The starting design is an 83-residue minibinder that rests two helices against a phage tail terminator protein from Vibrio, of which the sequence here may be a single domain. All structures and outcomes are computed rather than measured, so any statement about binding is a prediction drawn from a modeled interface score.

Target sequence: MRVQDFLADKLVGASTDLDFDPIIGRTVFVGFLPGKITEGLLFTTNGQINKNHYTQLHEGTVQIVYRCSNAAKSARVMRQVTHALSGFEFGNLETDSVRILKFLARAEPLVYPRQESGLYEASVNFDVVCSFKETY

Starting design: SNEMEKEDIREALEVVENAEEPYSLFDILLNLARAYDDKELTAAAIAVEDKIEAAERAGGEADFDALKEEVKRILENHLESLN

The binder mainly covers a short strand and the loop that follows it, from target Phe29 to Ile37. On binder helix 1, Glu11, Ala12 and Val15 lie against target Phe32, while Asp8 and Glu11 hydrogen bond to the loop's backbone. On helix 2, Asp27 pairs with target Arg2, Ile28 touches Phe32, and Asn31 hydrogen bonds to the backbone of Val30 and Phe32. Binder Arg34, Ala35 and Tyr36 extend the contact at the far end of that helix. Each candidate carries one new substitution in the binder and is compared with the parent, the best design up to that point.

Val15Leu leaves predicted affinity essentially unchanged. The larger side chain rests on target Phe32 just as valine does, so this helix 1 position appears to accept either aliphatic residue. Nearby, binder Glu11 loses its hydrogen bond to the backbone of target Gly35 and binder Asp8 gains one. The parent stays as it is.

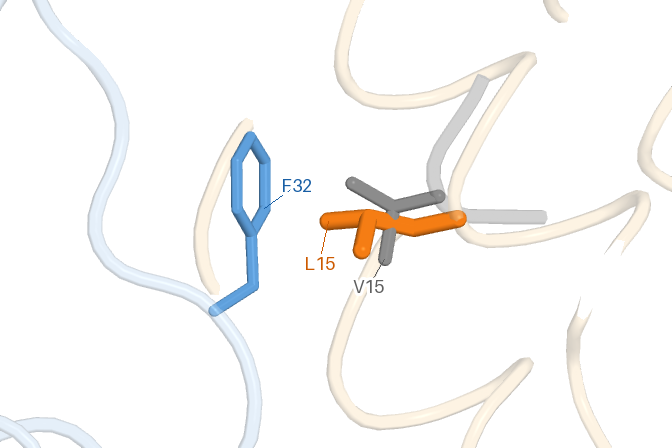
Val15Leu beside target Phe32, with the old side chain in gray, the new one in orange and target residues in blue. Only one of the repeated predictions is pictured each time, with dashes for its possible hydrogen bonds; a bond that most other predictions lack is treated as absent in the text.

Glu20Lys is about level with the parent by the score and is not adopted. The position lies in the loop between binder helices 1 and 2, and neither side chain makes a steady contact with the target, which probably explains why reversing the charge matters so little.

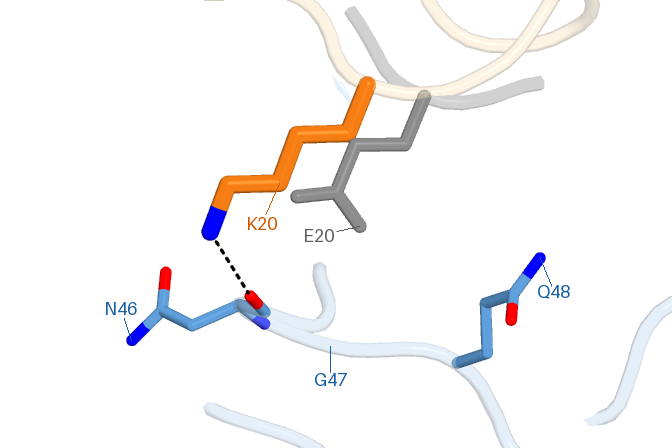
Glu20Lys with target Asn46, Gly47 and Gln48.

Ala12His is predicted to bind far more weakly. Alanine sets its methyl group against target Phe32, whereas the histidine candidate cannot be placed on the target with confidence. A plausible reading is that helix 1 approaches too closely here to admit a bulky, polar ring.

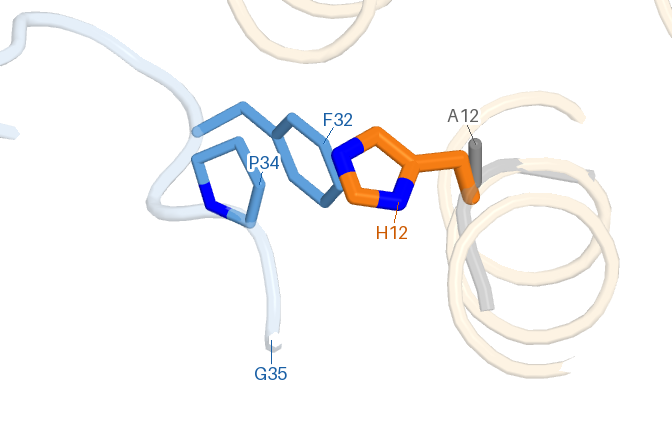
Ala12His laid onto the parent's pose, with target Phe32, Pro34 and Gly35.

With Tyr36Gln, predicted affinity is much lower. The tyrosine, on helix 2, lies against target Lys36, and no reliable binding geometry emerges without it. An aromatic ring offers a broad surface for the aliphatic part of a lysine, which a flexible glutamine may be unable to replace.

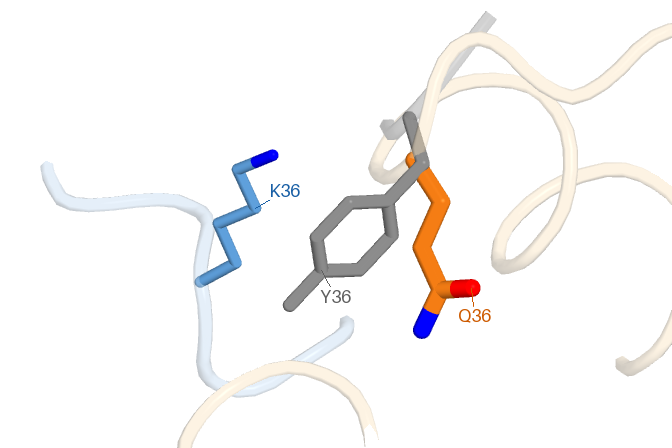
Tyr36Gln beside target Lys36.

Asn31Val is far inferior by the score. Valine keeps the contacts with target Phe29 and Pro34 and also touches Phe32, but its side chain cannot make asparagine's hydrogen bonds to the backbone of Val30 and Phe32. Contacts also shift along helix 1, and binder Asp27 leaves target Gly31. The likely cost is that polar backbone groups lose their partner, and hydrophobic contact does not compensate.

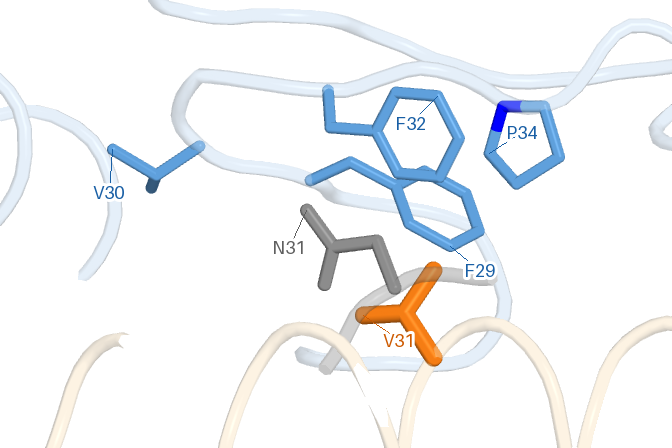
Asn31Val with target Phe29, Val30, Phe32 and Pro34.

Asp8Phe lowers predicted affinity sharply. In the parent, this helix 1 aspartate sits against target Gly35 and hydrogen bonds to the backbone of Lys36. Phenylalanine is much larger and has no polar group to offer, which may be why the model finds no convincing pose.

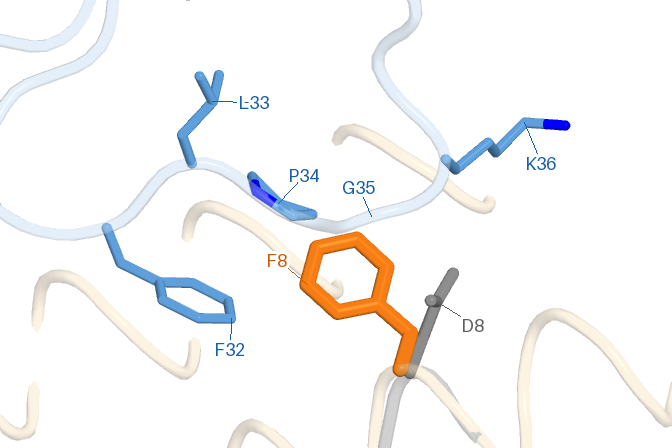
Asp8Phe laid onto the parent's pose, with the target stretch from Phe32 to Lys36.

Glu20Arg makes no appreciable difference to predicted binding. The long side chain only grazes target Asn46, Gly47 and Gln48. As with lysine, a positive charge at this loop position appears tolerated but unproductive, and glutamate is retained.

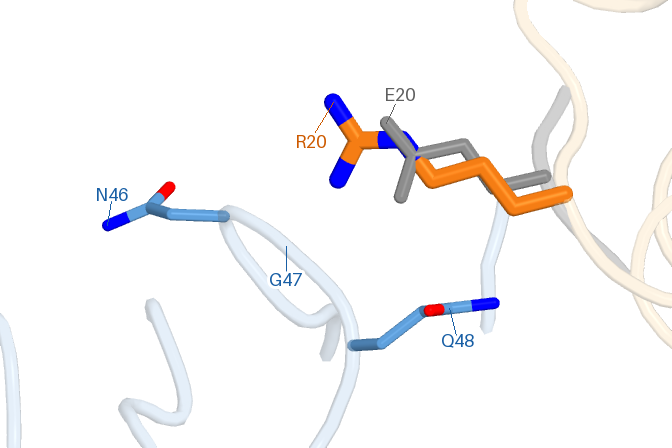
Glu20Arg near target Asn46, Gly47 and Gln48.

Asp27Arg is predicted to bind much more weakly. Aspartate forms a salt bridge with target Arg2 and touches Gly31, while arginine gives up both and pairs with target Asp5. Binder Glu20 also gains a hydrogen bond to target Gln48. These new interactions apparently cannot offset replacing Arg2's acidic partner with a like charge.

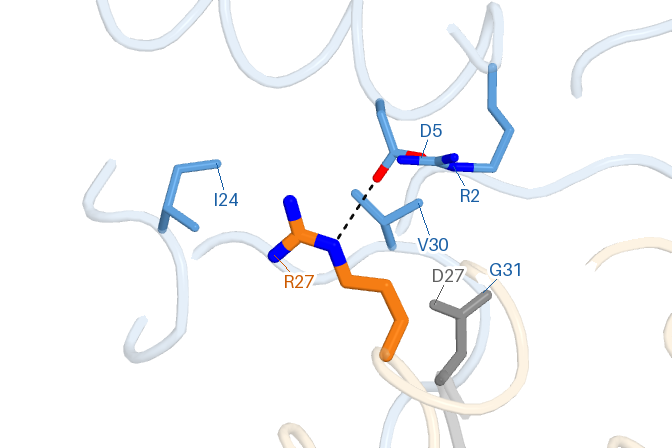
Asp27Arg with target Arg2, Asp5, Ile24, Val30 and Gly31.

For Asn31Tyr, predicted affinity is far below the parent's, and the placement of the binder becomes uncertain. Asparagine fits against target Phe29 and Pro34 while bonding to the backbone between them. Tyrosine has a hydroxyl, but at the end of a large ring it is probably poorly placed to reproduce those bonds.

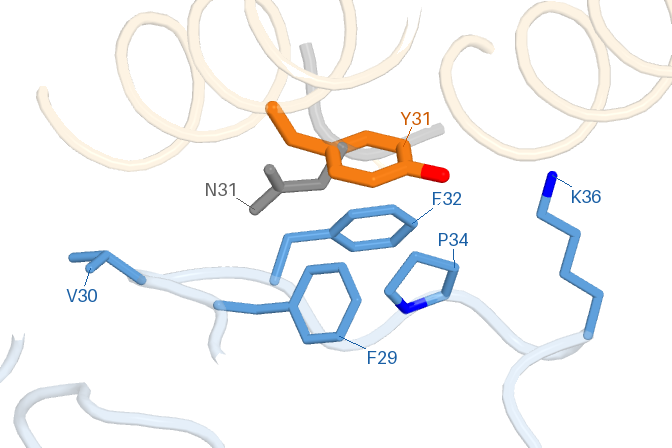
Asn31Tyr with target Phe29, Val30, Phe32, Pro34 and Lys36.

Asn31Phe is also greatly inferior by the score and yields no dependable pose. Valine, tyrosine and phenylalanine differ in size, yet all remove the amide that engages the backbone of target Val30 and Phe32. That shared loss is the simplest explanation, with crowding a possible extra penalty for the rings.

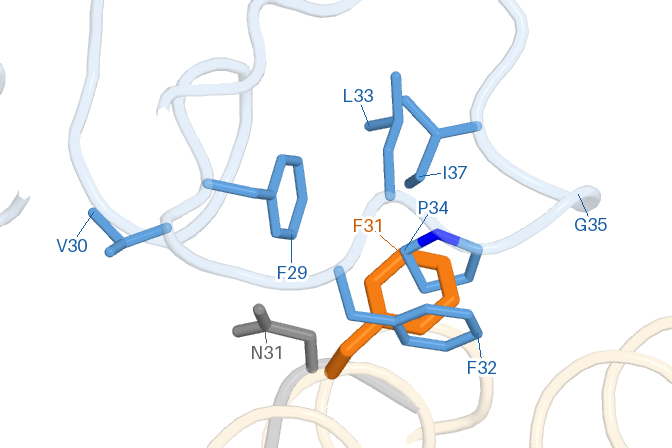
Asn31Phe laid onto the parent's pose, with target Phe29, Val30, Phe32 to Gly35, and Ile37.

Glu21Lys is predicted to bind far more weakly, and the complex is no longer modeled with confidence. This loop glutamate has no steady target contact in the parent, so the contacts do not explain the result. Repulsion between the new lysine and target Arg2 is one possibility.

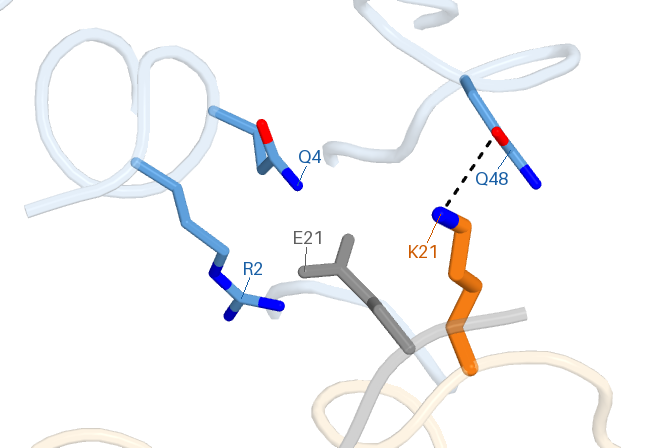
Glu21Lys with target Arg2, Gln4 and Gln48.

Glu11Gly is predicted to bind more tightly and becomes the parent. Glutamate touches target Phe32 and hydrogen bonds to the backbone of Gly35, whereas glycine makes no lasting contact. Elsewhere on helix 1, Asp8 gains a bond to that backbone and a contact with target Pro34, and Met4 reaches target Lys36. Removing the side chain may let the helix settle more comfortably against the target loop. The same new contacts appear with Asn31Val, however, so they do not guarantee a gain by themselves.

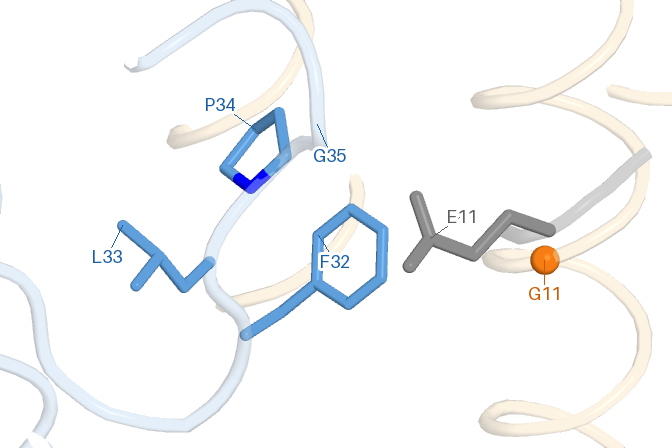
Glu11Gly with target Phe32, Leu33, Pro34 and Gly35.

Ile28Ala raises predicted affinity further and is carried forward together with Gly11. Isoleucine presses on target Phe32 from helix 2, and alanine only brushes it. Binder Asn31 now lies against that residue, and binder Glu20 contacts target Gln48 and hydrogen bonds to its backbone, although binder Leu32 loses touch with target Pro34. The smaller side chain may give the target's ring more room and allow a better fit of the surrounding residues.

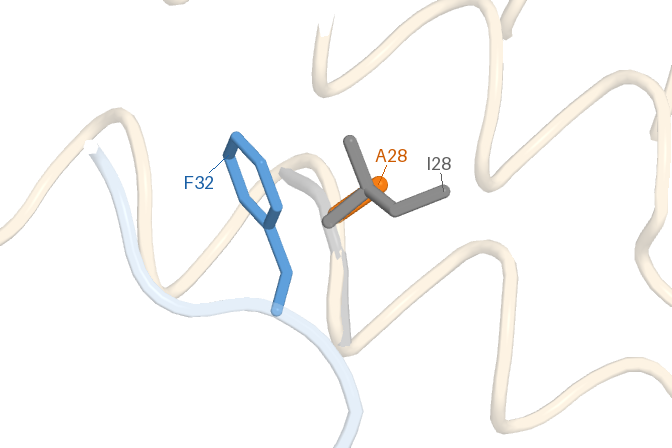
Ile28Ala beside target Phe32.

Ala12Met is far inferior to this new parent by the score. Methionine still touches target Phe32, but binder Glu20 loses its hold on target Gln48 and binder Asp27 loses a contact with target Val30. Those distant losses suggest that the longer side chain displaces the binder. Together with the histidine result, this points to a size limit at position 12.

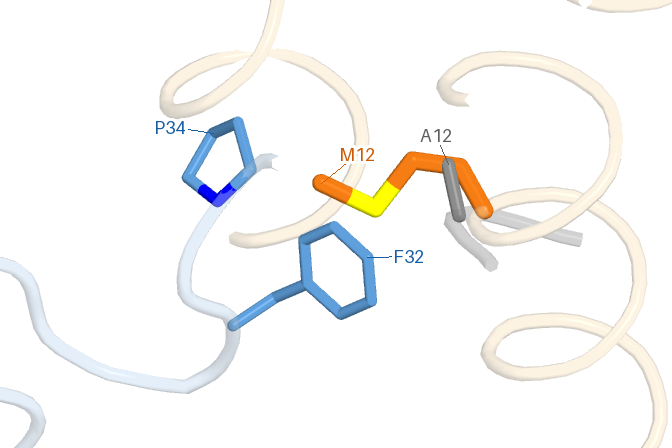
Ala12Met with target Phe32 and Pro34.

Ala35Leu gives a much lower predicted affinity. In the parent, this helix 2 alanine nestles against target Pro34, Lys36 and Ile37. Leucine makes none of those contacts, and the binder shifts so that the backbone of residue 35 hydrogen bonds to target Arg26, which also pairs with binder Asp37. On helix 1, Asp8 loses its packing against the target loop and Ala12 leaves Phe32. The original space seems too shallow for leucine.

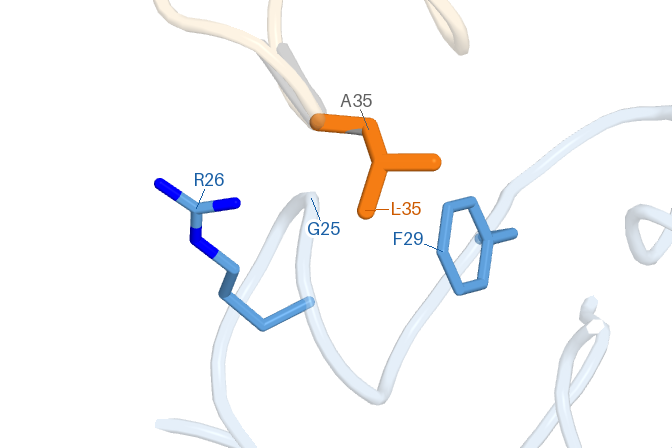
Ala35Leu, with the parent laid onto the new pose and target Gly25, Arg26 and Phe29 drawn.

Asp27Leu is predicted to bind far more weakly. Leucine preserves the parent's contact with target Val30 but loses Gly31 and the salt bridge to Arg2, and the bond from binder Glu20 to target Gln48 disappears. Since both a positive and a neutral replacement fare badly, the negative charge itself appears to matter.

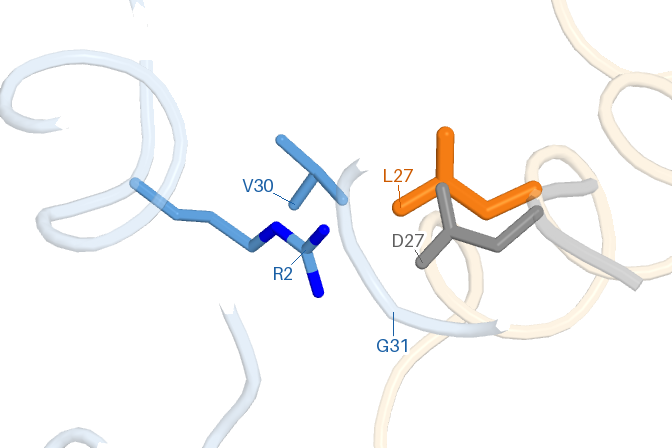
Asp27Leu with target Arg2, Val30 and Gly31.

With Glu21Gln, predicted affinity is lower. In the current parent, unlike the starting design, Glu21 forms a salt bridge with target Arg2. Glutamine has nearly the same shape but no charge and makes only glancing contact with the arginine, while neighboring Glu20 loses its bond to the backbone of target Gln48. The comparison suggests that charge holds this binder loop in place.

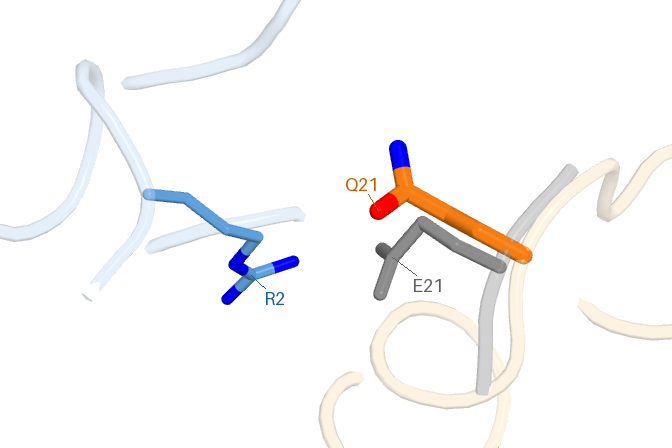
Glu21Gln beside target Arg2.

Glu21Ser is likewise inferior by the score. The short, neutral serine has no steady target contact, and both the Arg2 salt bridge and Glu20's bond to target Gln48 are lost. Lysine, tested in the starting design, carries a larger penalty than either neutral residue does here, consistent with a preference for negative charge near Arg2.

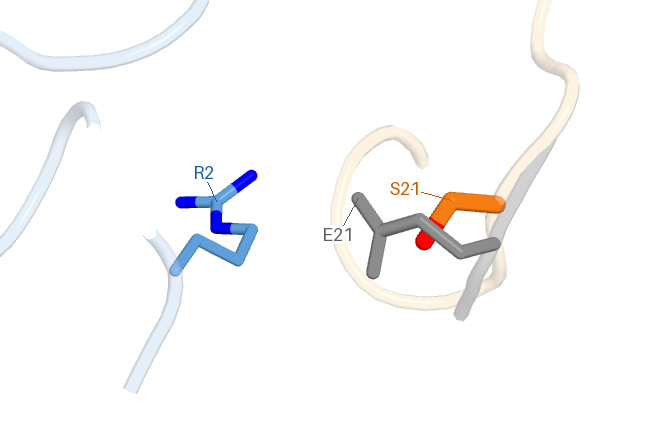
Glu21Ser near target Arg2.

Arg34Glu is predicted to bind more weakly. Arginine reaches from helix 2 to lie against target Gly25, which the shorter glutamate scarcely meets. Lost reach is a plausible cause, although this candidate cannot separate it from the reversal of charge.

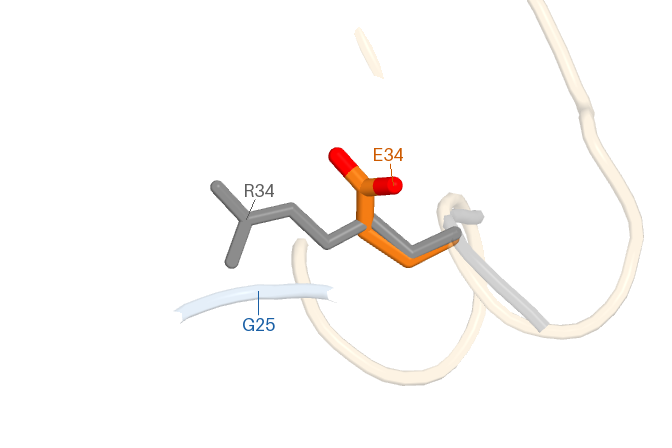
Arg34Glu near target Gly25.

The best design overall is Glu11Gly + Ile28Ala. It is predicted to bind far more tightly than the starting design, and its interface is modeled with confidence.

Final design: SNEMEKEDIRGALEVVENAEEPYSLFDALLNLARAYDDKELTAAAIAVEDKIEAAERAGGEADFDALKEEVKRILENHLESLN

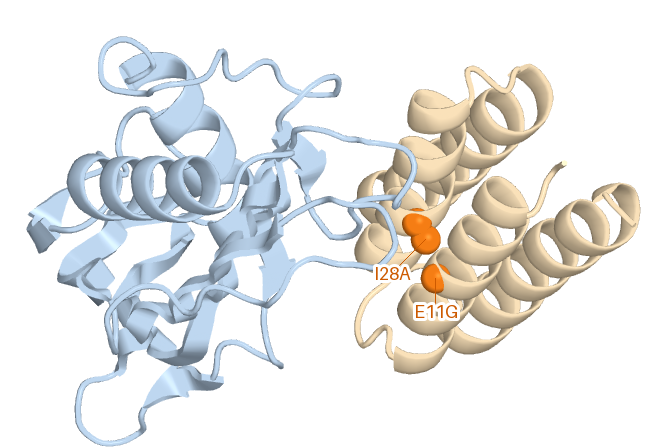
The whole final complex, with the target in pale blue, the binder in pale orange and the substituted positions as orange spheres.

The predictions favor a binder that fits closely around target Phe32 and the loop after it, using compact side chains. Glycine at binder position 11 and alanine at 28 both outperform the larger originals, and alanine is preferred at 12 and 35, where the bulkier replacements carry heavy penalties. Position 15 accepts valine or leucine. The target's exposed backbone calls for short polar partners: Asn31 for Val30 and Phe32, and Asp8 for Gly35 and Lys36.

Around this center, the predictions favor acidic residues at binder positions 21 and 27 to pair with target Arg2, tyrosine at 36 against target Lys36, and arginine at 34 against target Gly25. Binder Glu20 reaches target Gln48 in the final design, though the position tolerates lysine or arginine in the starting one. The changes to avoid are added bulk at 12 or 35, hydrophobic or aromatic residues at 8 or 31, and any loss or reversal of the negative charge facing Arg2.